The surface that this binder covers takes in the N-terminal end of the target, a loop containing a histidine and a glutamine, and the faces of two helices. The target is a bacterial acetyltransferase of the GNAT family, and the binder is an 82-residue minibinder.

Target sequence: MRQIEIVQAGIESLEMLMEWRMEVLRHVFVLPEDASIEELERANLRYYRQQIPQGGHVACFARVDGETVGCGGVCIYEEMPSPDNPNGRCAYLMNIYCREPYRHQGIGRVIVRWLVGQALDRGIKKIYLETTDSGRSLYKSVGFQEMKDMMHIVY

Starting binder sequence: GEPDIEEEIDVEKDLSDDDVDESDEELEEFALNAVDDGFEELDDDIDLQKLRFNVRLVLGGKVLAEYDLYYDENNRAILKRR

This is the structural model for those sequences.
């Protein structure tokens, strides 16, 4: 019987957080050829140092039988309070990832449920993410729905 | 001999006309997504070695492809088309 454990990672785990963040960026995102990876790495280091201690980011690792096999994160920030979101707090899931040998074992779903739980425990009900087609089914199975009322501008 | 599989999970994915790129790679991606959905009803600590998924991809009411998914001794997913 395998044991899936989700472990919250605080600032004490910064080196490991950076290693996994860079792994996610290399394997999950297609970066423009002219993007400075060094500047992106420094920006993420600054982000973790700034956000984790003040409660602006909750990060985790997934372990299976003691081996770290995946990660996840939720960005926490504010928008203007409204009747639809009276406390103005928002949660945005990022950095959801499992190493290839551990995919399709239900681990990603455990990570996502844990992160949603972290947001709910903090009183945050406006929870969203951005996904590719391949990730869409997983998030729907956790209870996410399409947001048709969002627009962006591309430059 | 003794049975090796204790749980078989049937999953079905209804495809749309927008999903009609029928390359082997695309179909396998749909099948794996269906398997991921099948974990919704399973305990987080289930023994993968005793689990088998029966996958059907359906377009317009017709079975387009069928797969078996099972796990090897290292718990790696093995997808096999029928």
């Amino acid at each position: 019987m395998r044991q899936i454990e989700i472990v919250q990672a605080g600032i004490e785990s910064l080196e490991m957080l950076m290693e996994w963040r860079m792994e996610v960026l290399r394997h999950v995102f297609v970066l423009p050829e002219d993007a400075s990876i060094e500047e992106l790495e420094r920006a993420n280091l600054r982000y973790y140092r700034q956000q984790i201690p003040q409660g602006g980011h909750v990060a985790c690792f997934a372990r299976v039988d003691g081996e770290t096999v995946g990660c996840g994160g939720v960005c926490i920030y504010e928008e203007m309070p409204s009747p639809d979101n009276p406390n103005g707090r928002c949660a945005y899931l990022m950095n959801i990832y499992c190493r290839e040998p551990y995919r399709h074992q239900g681990i990603g779903r455990v990570i996502v449920r844990w992160l949603v739980g972290q947001a709910l425990d903090r009183g945050i009900k406006k929870i969203y993410l951005e996904t590719t087609d391949s990730g869409r089914s997983l998030y729907k199975s956790v209870g996410f729905q399409e947001m048709k009322d969002m627009m962006h501008i591309v430059y | 001999g003794e049975p090796d599989i204790e749980e078989e999970i049937d999953v079905e994915k209804d495809l749309s006309d927008d999903d009609v790129d029928e390359s082997d790679e695309e179909l396998e991606e749909f099948a794996l997504n269906a398997v991921d959905d099948g974990f919704e009803e399973l305990d987080d600590d289930i023994d993968l070695q005793k689990l088998r998924f029966n996958v059907r991809l359906v377009l317009g009411g017709k079975v387009l492809a069928e797969y078996d998914l099972y796990y090897d001794e290292n718990n790696r997913a093995i997808l096999k088309r029928r």

Nothing here is measured in a lab: the structures are computed, and every effect is judged from a model's assessment of the interface. Each round makes one or two swaps in the reference, meaning the best design so far, which at first is the starting binder. Swapped residues always belong to the binder.

Round 1 combines L32M and D36S in the binder's first helix. Both old residues rest against the target's H104, and D36 also hydrogen-bonds to it. After these swaps, does the modelled binder bind more or less avidly?

Prediction: Far less avidly, it seems. The model cannot place the variant with confidence, so its contacts are unknown. Serine may be too short to reach the histidine, though the methionine could share the blame.

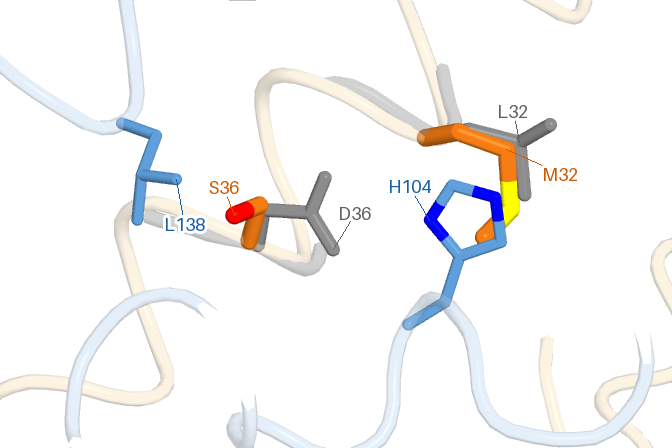
L32M and D36S overlaid on the reference pose near the target's H104 and L138, with old side chains gray, new ones orange and target residues blue. Only one of the repeated predictions is pictured each time, with dashes for its possible hydrogen bonds; only those that persist from model to model count as bonds in the text.

Round 2 tries V35L in the same helix, where the valine makes no lasting contact with the target. Is this variant expected to hold on more tightly?

Prediction: Seemingly not; its grip loosens greatly. No reliable binding arrangement emerges. The contacts do not explain why such a mild change matters so much.

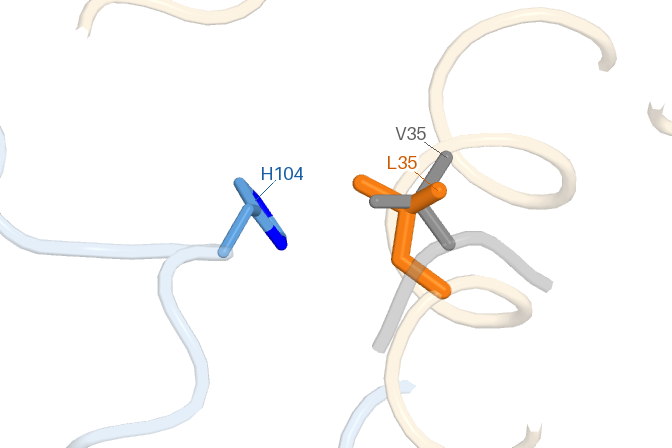
V35L shown with the target's H104.

Round 3 brings R76A to the binder's fourth strand, where the arginine lies against the target's P101. Could this cost the binder some of its predicted grip?

Prediction: Yes, a great deal of it, and the binder's position becomes uncertain. Alanine has neither the reach nor the charge of arginine, so it probably leaves the proline uncovered.

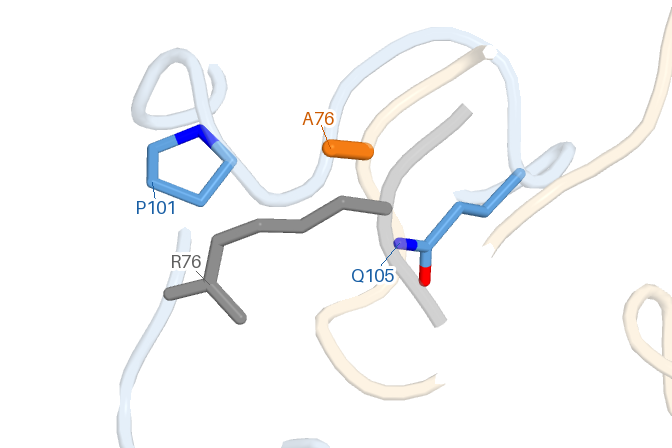
R76A overlaid on the reference pose, beside the target's P101 and Q105.

Round 4 pairs I46F with L48W in a binder loop. The backbone of I46 hydrogen-bonds to the target's R2, while L48 nestles against R2 and Q105. Does the variant come out as a stronger or weaker binder than the reference in the model?

Prediction: Much weaker, with no dependable placement. Two bulky rings may crowd a loop that runs close to the target, but their separate effects are unknown.

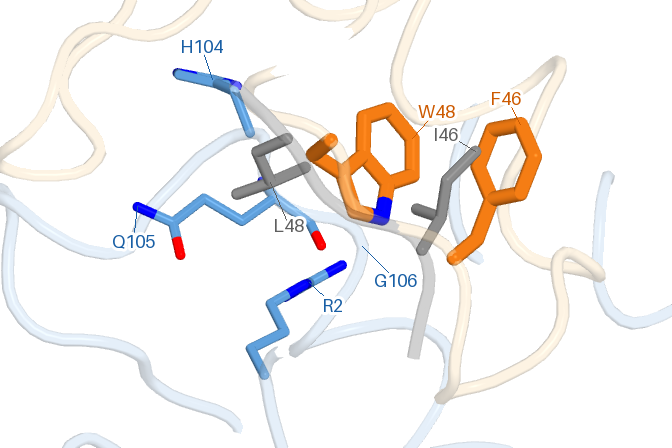
I46F and L48W overlaid on the reference pose, near the target's R2, H104, Q105 and G106.

Round 5 makes L32V and Y71I. L32 touches the target's H104, and Y71, on the binder's third strand, hydrogen-bonds to that histidine's backbone. Is the variant predicted to bind more strongly?

Prediction: No, it appears to bind far more weakly. The model settles on no clear complex. Isoleucine cannot make the tyrosine's side-chain hydrogen bond and valine is shorter than leucine, so either might undermine the hold on H104.

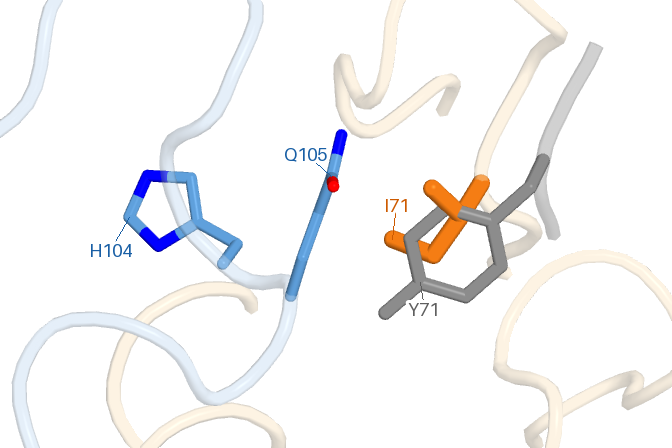
Y71I overlaid on the reference pose, with the target's H104 and Q105.

Round 6 tests N75Q on the fourth strand, where the asparagine's backbone hydrogen-bonds to the target's Q105. Claim: the variant and the reference are predicted to bind about equally. True or false?

Prediction: False; the variant binds far worse, and its docking is unresolved. Glutamine has the same backbone, so the contact alone does not explain this. Asparagine may suit the local shape of the chain better.

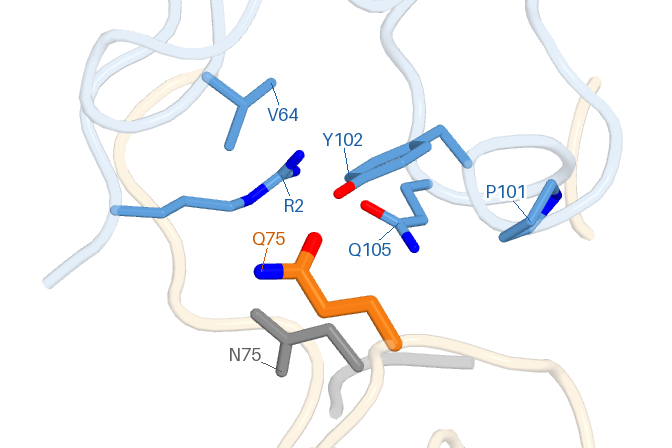
N75Q overlaid on the reference pose, among the target's R2, P101, Y102 and Q105.

Round 7 joins E40D with Y71F. E40, in the first helix, leans on the target's R109, and Y71 bonds to the backbone of the target's H104. After these swaps, is the computed binding more or less avid?

Prediction: Much less avid, it seems, and no trustworthy pose is found. Phenylalanine lacks the hydroxyl needed for the hydrogen bond, while aspartate shortens the acid's reach. Both variants lacking Y71 fare badly, but each carries a second swap.

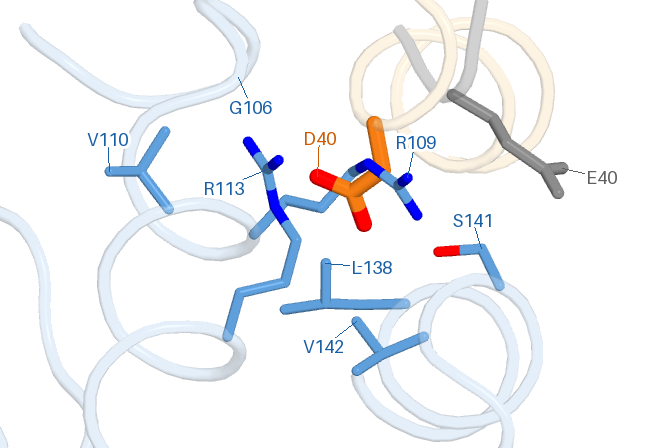
E40D overlaid on the reference pose, near the target's R109, V110, R113 and S141.

Round 8 introduces D44T. This loop aspartate sits against the target's V110 and forms a salt bridge with its R113. Does the variant hold on more tightly in the model?

Prediction: Seemingly not; its grip loosens sharply, and the model is unsure where it sits. Threonine is neutral, so losing the charge pair with R113 is the likely cause.

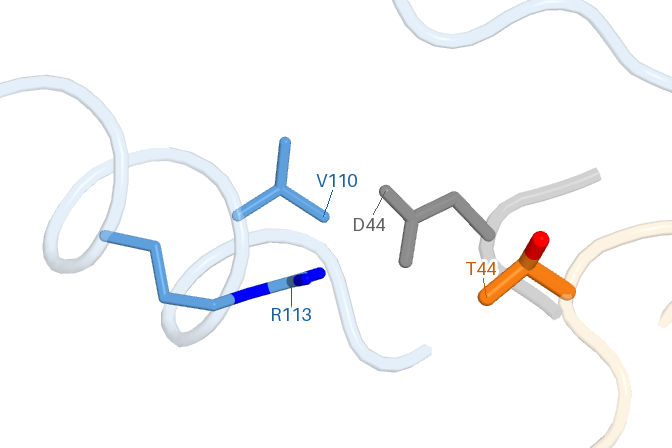
D44T overlaid on the reference pose, next to the target's V110 and R113.

Round 9 makes N33D and E40K, both in the first helix. N33 only grazes the target's S134 and S137, and E40 leans on its R109. Could these swaps cost the binder some of its predicted grip?

Prediction: No, the grip tightens greatly, and this variant becomes the reference. D33 now settles against the target's S134, and K40 lies against S141 instead of R109. The binder's D37 gives up its hydrogen bond to the target's S137. The two new side chains may seat the binder better along this serine-rich helix, though neither can be credited alone.

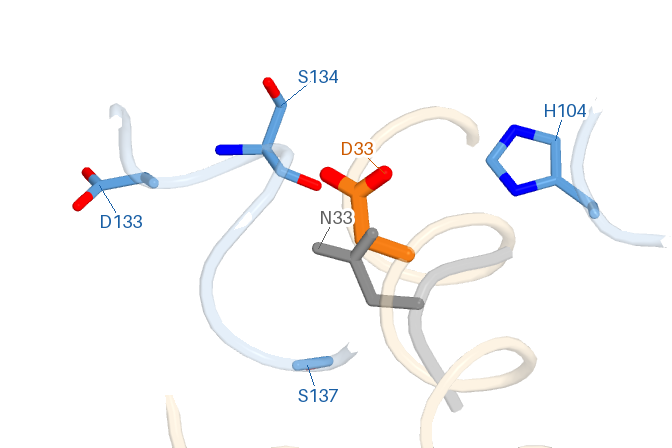
N33D with the target's H104, D133, S134 and S137.

Round 10 tries D37E in the first helix of the new reference, where the aspartate still touches the target's S137. Is the variant a stronger or weaker binder by the model's estimate?

Prediction: Neither; it is about on par. E37 reaches the target's S141 as well as S137, but the extra contact brings no evident gain. The position seems to accept either acid, and the reference keeps D37.

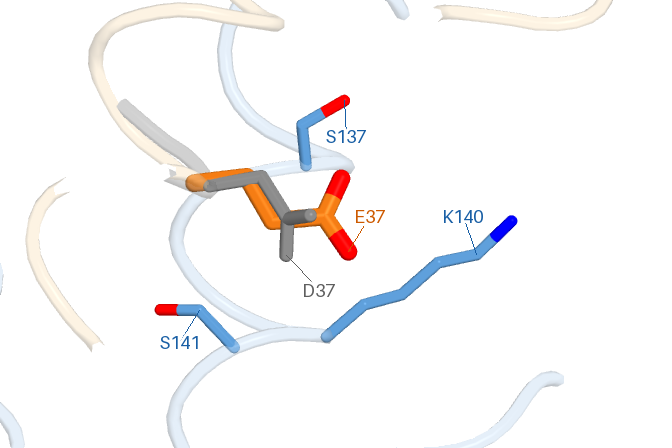
D37E beside the target's S137, K140 and S141.

Round 11 makes K40D, replacing the lysine that lies against the target's S141. Is this variant predicted to bind more strongly?

Prediction: No, it appears to bind far more weakly. Yet D40 forms a salt bridge with the target's R109, and the binder's D37 regains its hydrogen bond to S137. Attractive contacts do not guarantee a better interface. This single swap shows that lysine is favored over aspartate here, perhaps because it reaches S141 or because it offsets the charge of a very acidic binder.

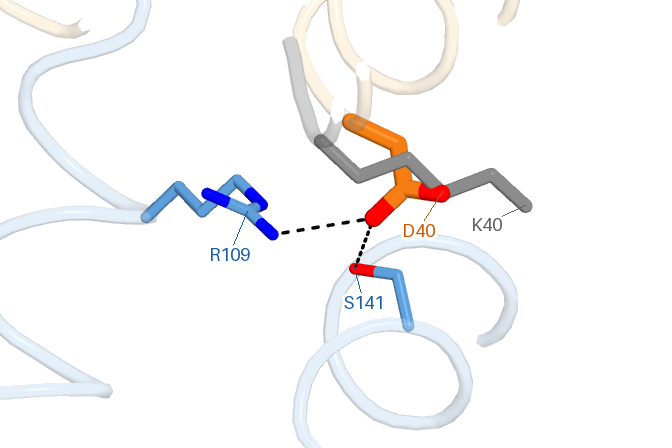
K40D with the target's R109 and S141.

Round 12 combines D33S and D36Y. D33 rests on the target's S134, while D36 hydrogen-bonds to H104 and touches both it and L138. Claim: the variant and the reference bind about equally in the model. True or false?

Prediction: False; the variant binds much worse and has no well-defined position. Two acids go at once, and tyrosine may be too large for the space between the target's histidine and leucine. As with D36S, a companion swap obscures the cause.

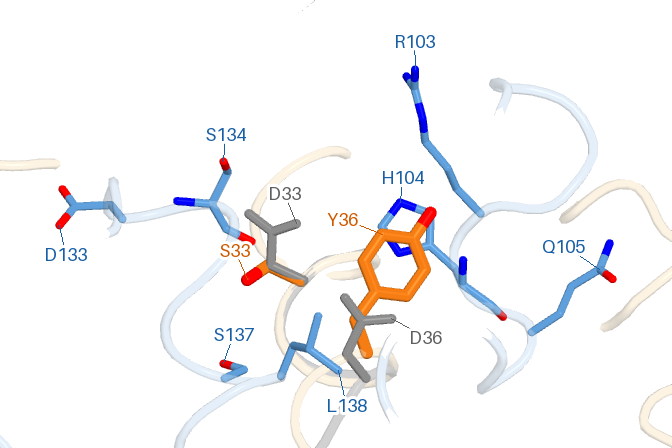
D33S and D36Y overlaid on the reference pose, near the target's H104, S134, S137 and L138.

Round 13 pairs D33F with A34T in the first helix. D33 contacts the target's S134, and A34 just brushes S137. After these swaps, is the binder expected to bind more or less avidly?

Prediction: Far less avidly, it seems, with no convincing complex. A large nonpolar ring may suit the serines poorly, and threonine tends to be less comfortable in a helix than alanine. Either could be responsible.

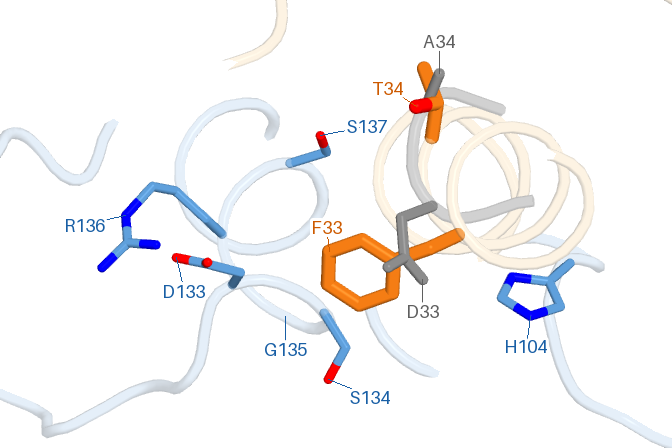
D33F and A34T overlaid on the reference pose, beside the target's D133, S134 and S137.

Round 14 makes L32E and K40E. In this reference, L32 both touches the target's H104 and hydrogen-bonds to it through its own backbone, and K40 meets S141. Does the modelled variant hold on more tightly?

Prediction: Seemingly not; its grip loosens drastically, and its placement is left in doubt. An acid at position 40 echoes round 11, but putting a charge in place of leucine beside the histidine may also hurt.

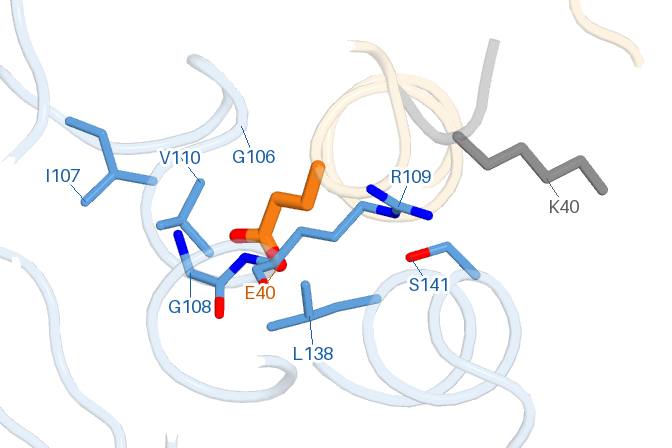
K40E overlaid on the reference pose, near the target's R109, V110, L138 and S141.

Round 15 tests D33I with D44E. D33 rests on the target's S134. D44 touches V110, pairs with R113 and, in this reference, hydrogen-bonds through its backbone to R2. Could the swaps cost the binder some of its computed grip?

Prediction: Yes, the grip loosens greatly, and the model finds no firm arrangement. Glutamate keeps the charge but may be too long for the same geometry, while isoleucine removes a polar group next to a serine. The two effects cannot be separated.

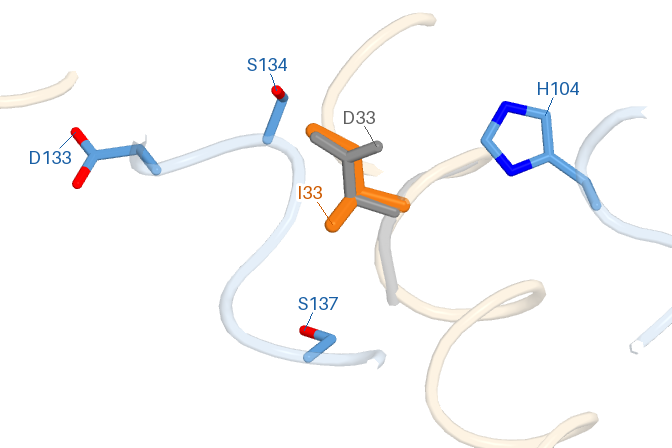
D33I overlaid on the reference pose, with the target's H104, D133, S134 and S137.

Round 16 brings together F39Q and N75Y. F39, in the first helix, lies across the target's H104, Q105 and G106, and the backbone of N75 bonds to Q105. Is the variant predicted to be a stronger or weaker binder than the reference?

Prediction: Far weaker, with no reliable pose. Glutamine probably cannot cover the loop as a flat ring does. However, N75 proved sensitive on its own in round 6, so the tyrosine might be enough to cause the loss.

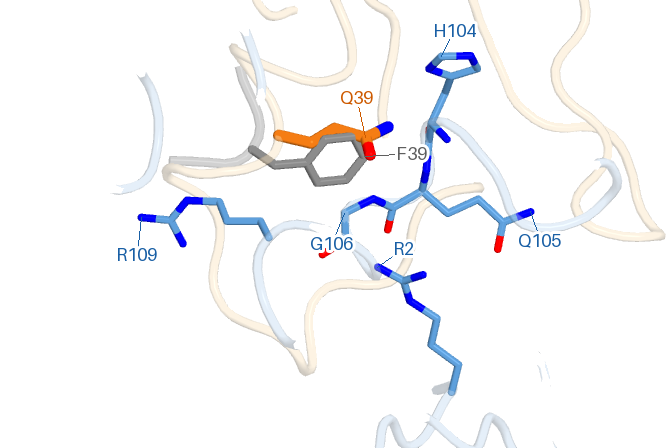
F39Q overlaid on the reference pose, near the target's H104, Q105 and G106.

Round 17 tries L48F, changing the loop leucine that nestles against the target's R2 and Q105. Is this variant predicted to bind more strongly?

Prediction: No, it appears to bind much more weakly, and the model cannot say with confidence where it docks. Together with round 4, this suggests that the space fits leucine but not a rigid aromatic ring.

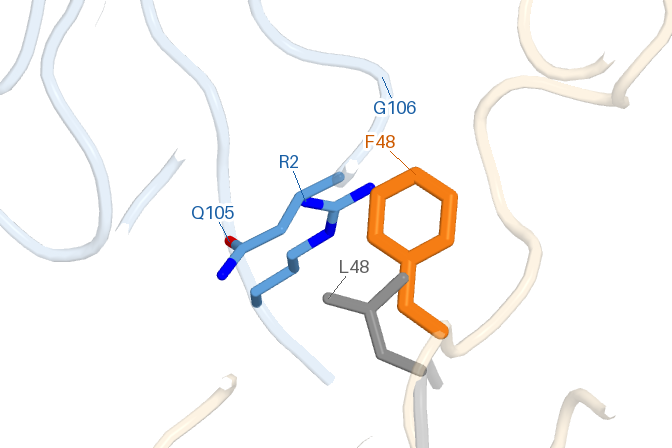
L48F overlaid on the reference pose, beside the target's R2, Q105 and G106.

Round 18 makes K13G on the binder's first strand, where the lysine has only glancing contact with the target's S137. Claim: the variant and the reference are expected to bind about equally. True or false?

Prediction: False; the variant binds better and becomes the reference. G13 makes no persistent contact with the target, but the binder's D36 now touches S137. Removing the long side chain may let the first helix settle closer, an indirect effect that the contacts only hint at.

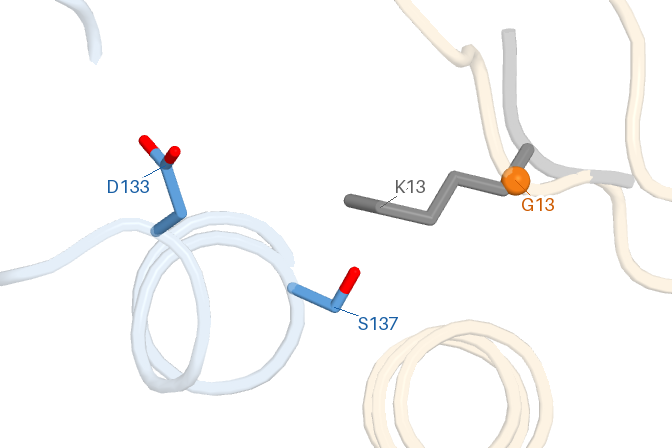
K13G with the target's D133 and S137.

The best design overall carries K13G, N33D and E40K. It is predicted to bind far better than the starting binder, and its interface is modelled with confidence.

Final binder sequence: GEPDIEEEIDVEGDLSDDDVDESDEELEEFALDAVDDGFKELDDDIDLQKLRFNVRLVLGGKVLAEYDLYYDENNRAILKRR

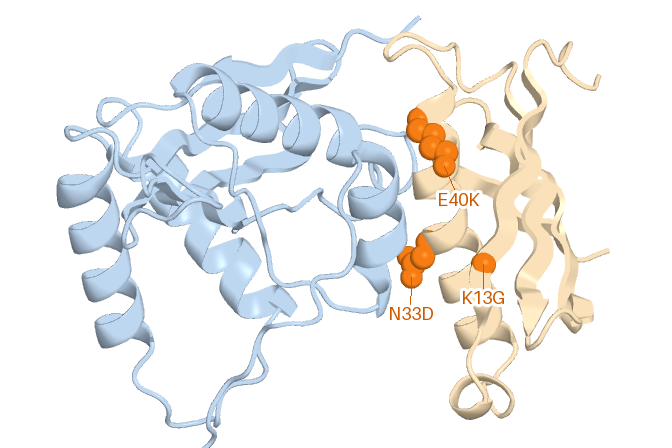
The whole final complex, with the target pale blue, the binder pale orange and the side chains that differ from the start as orange spheres.

So what does this target want from a binder? The predictions favor a close fit around its loop from E100 to G106. The binder's L32 and D36 meet H104, the ring of F39 covers H104 through G106, and the hydroxyl of Y71 bonds to the H104 backbone. These four are changed only in paired swaps, so their individual importance is inferred. Single swaps give firmer support to leucine at binder position 48, against the target's R2 and Q105, and to asparagine at 75, beside Q105. They also support arginine at 76, which covers the target's P101 and, in the final design, forms a salt bridge with E100.

Along the target's helices, the predictions favor an aspartate at binder position 44 to pair with R113 and a lysine at 40 against S141. Aspartate at 33 sits by the target's S134 and S137, though it is never tested alone. Either acid serves at binder position 37, and glycine does better than lysine at 13.

The models argue against aromatic bulk at binder position 48, a neutral threonine at 44, an alanine at 76, and an aspartate at 40, even when it pairs with the target's R109. They also warn against assuming that a conservative swap is harmless, since V35L and N75Q each cause a large predicted loss.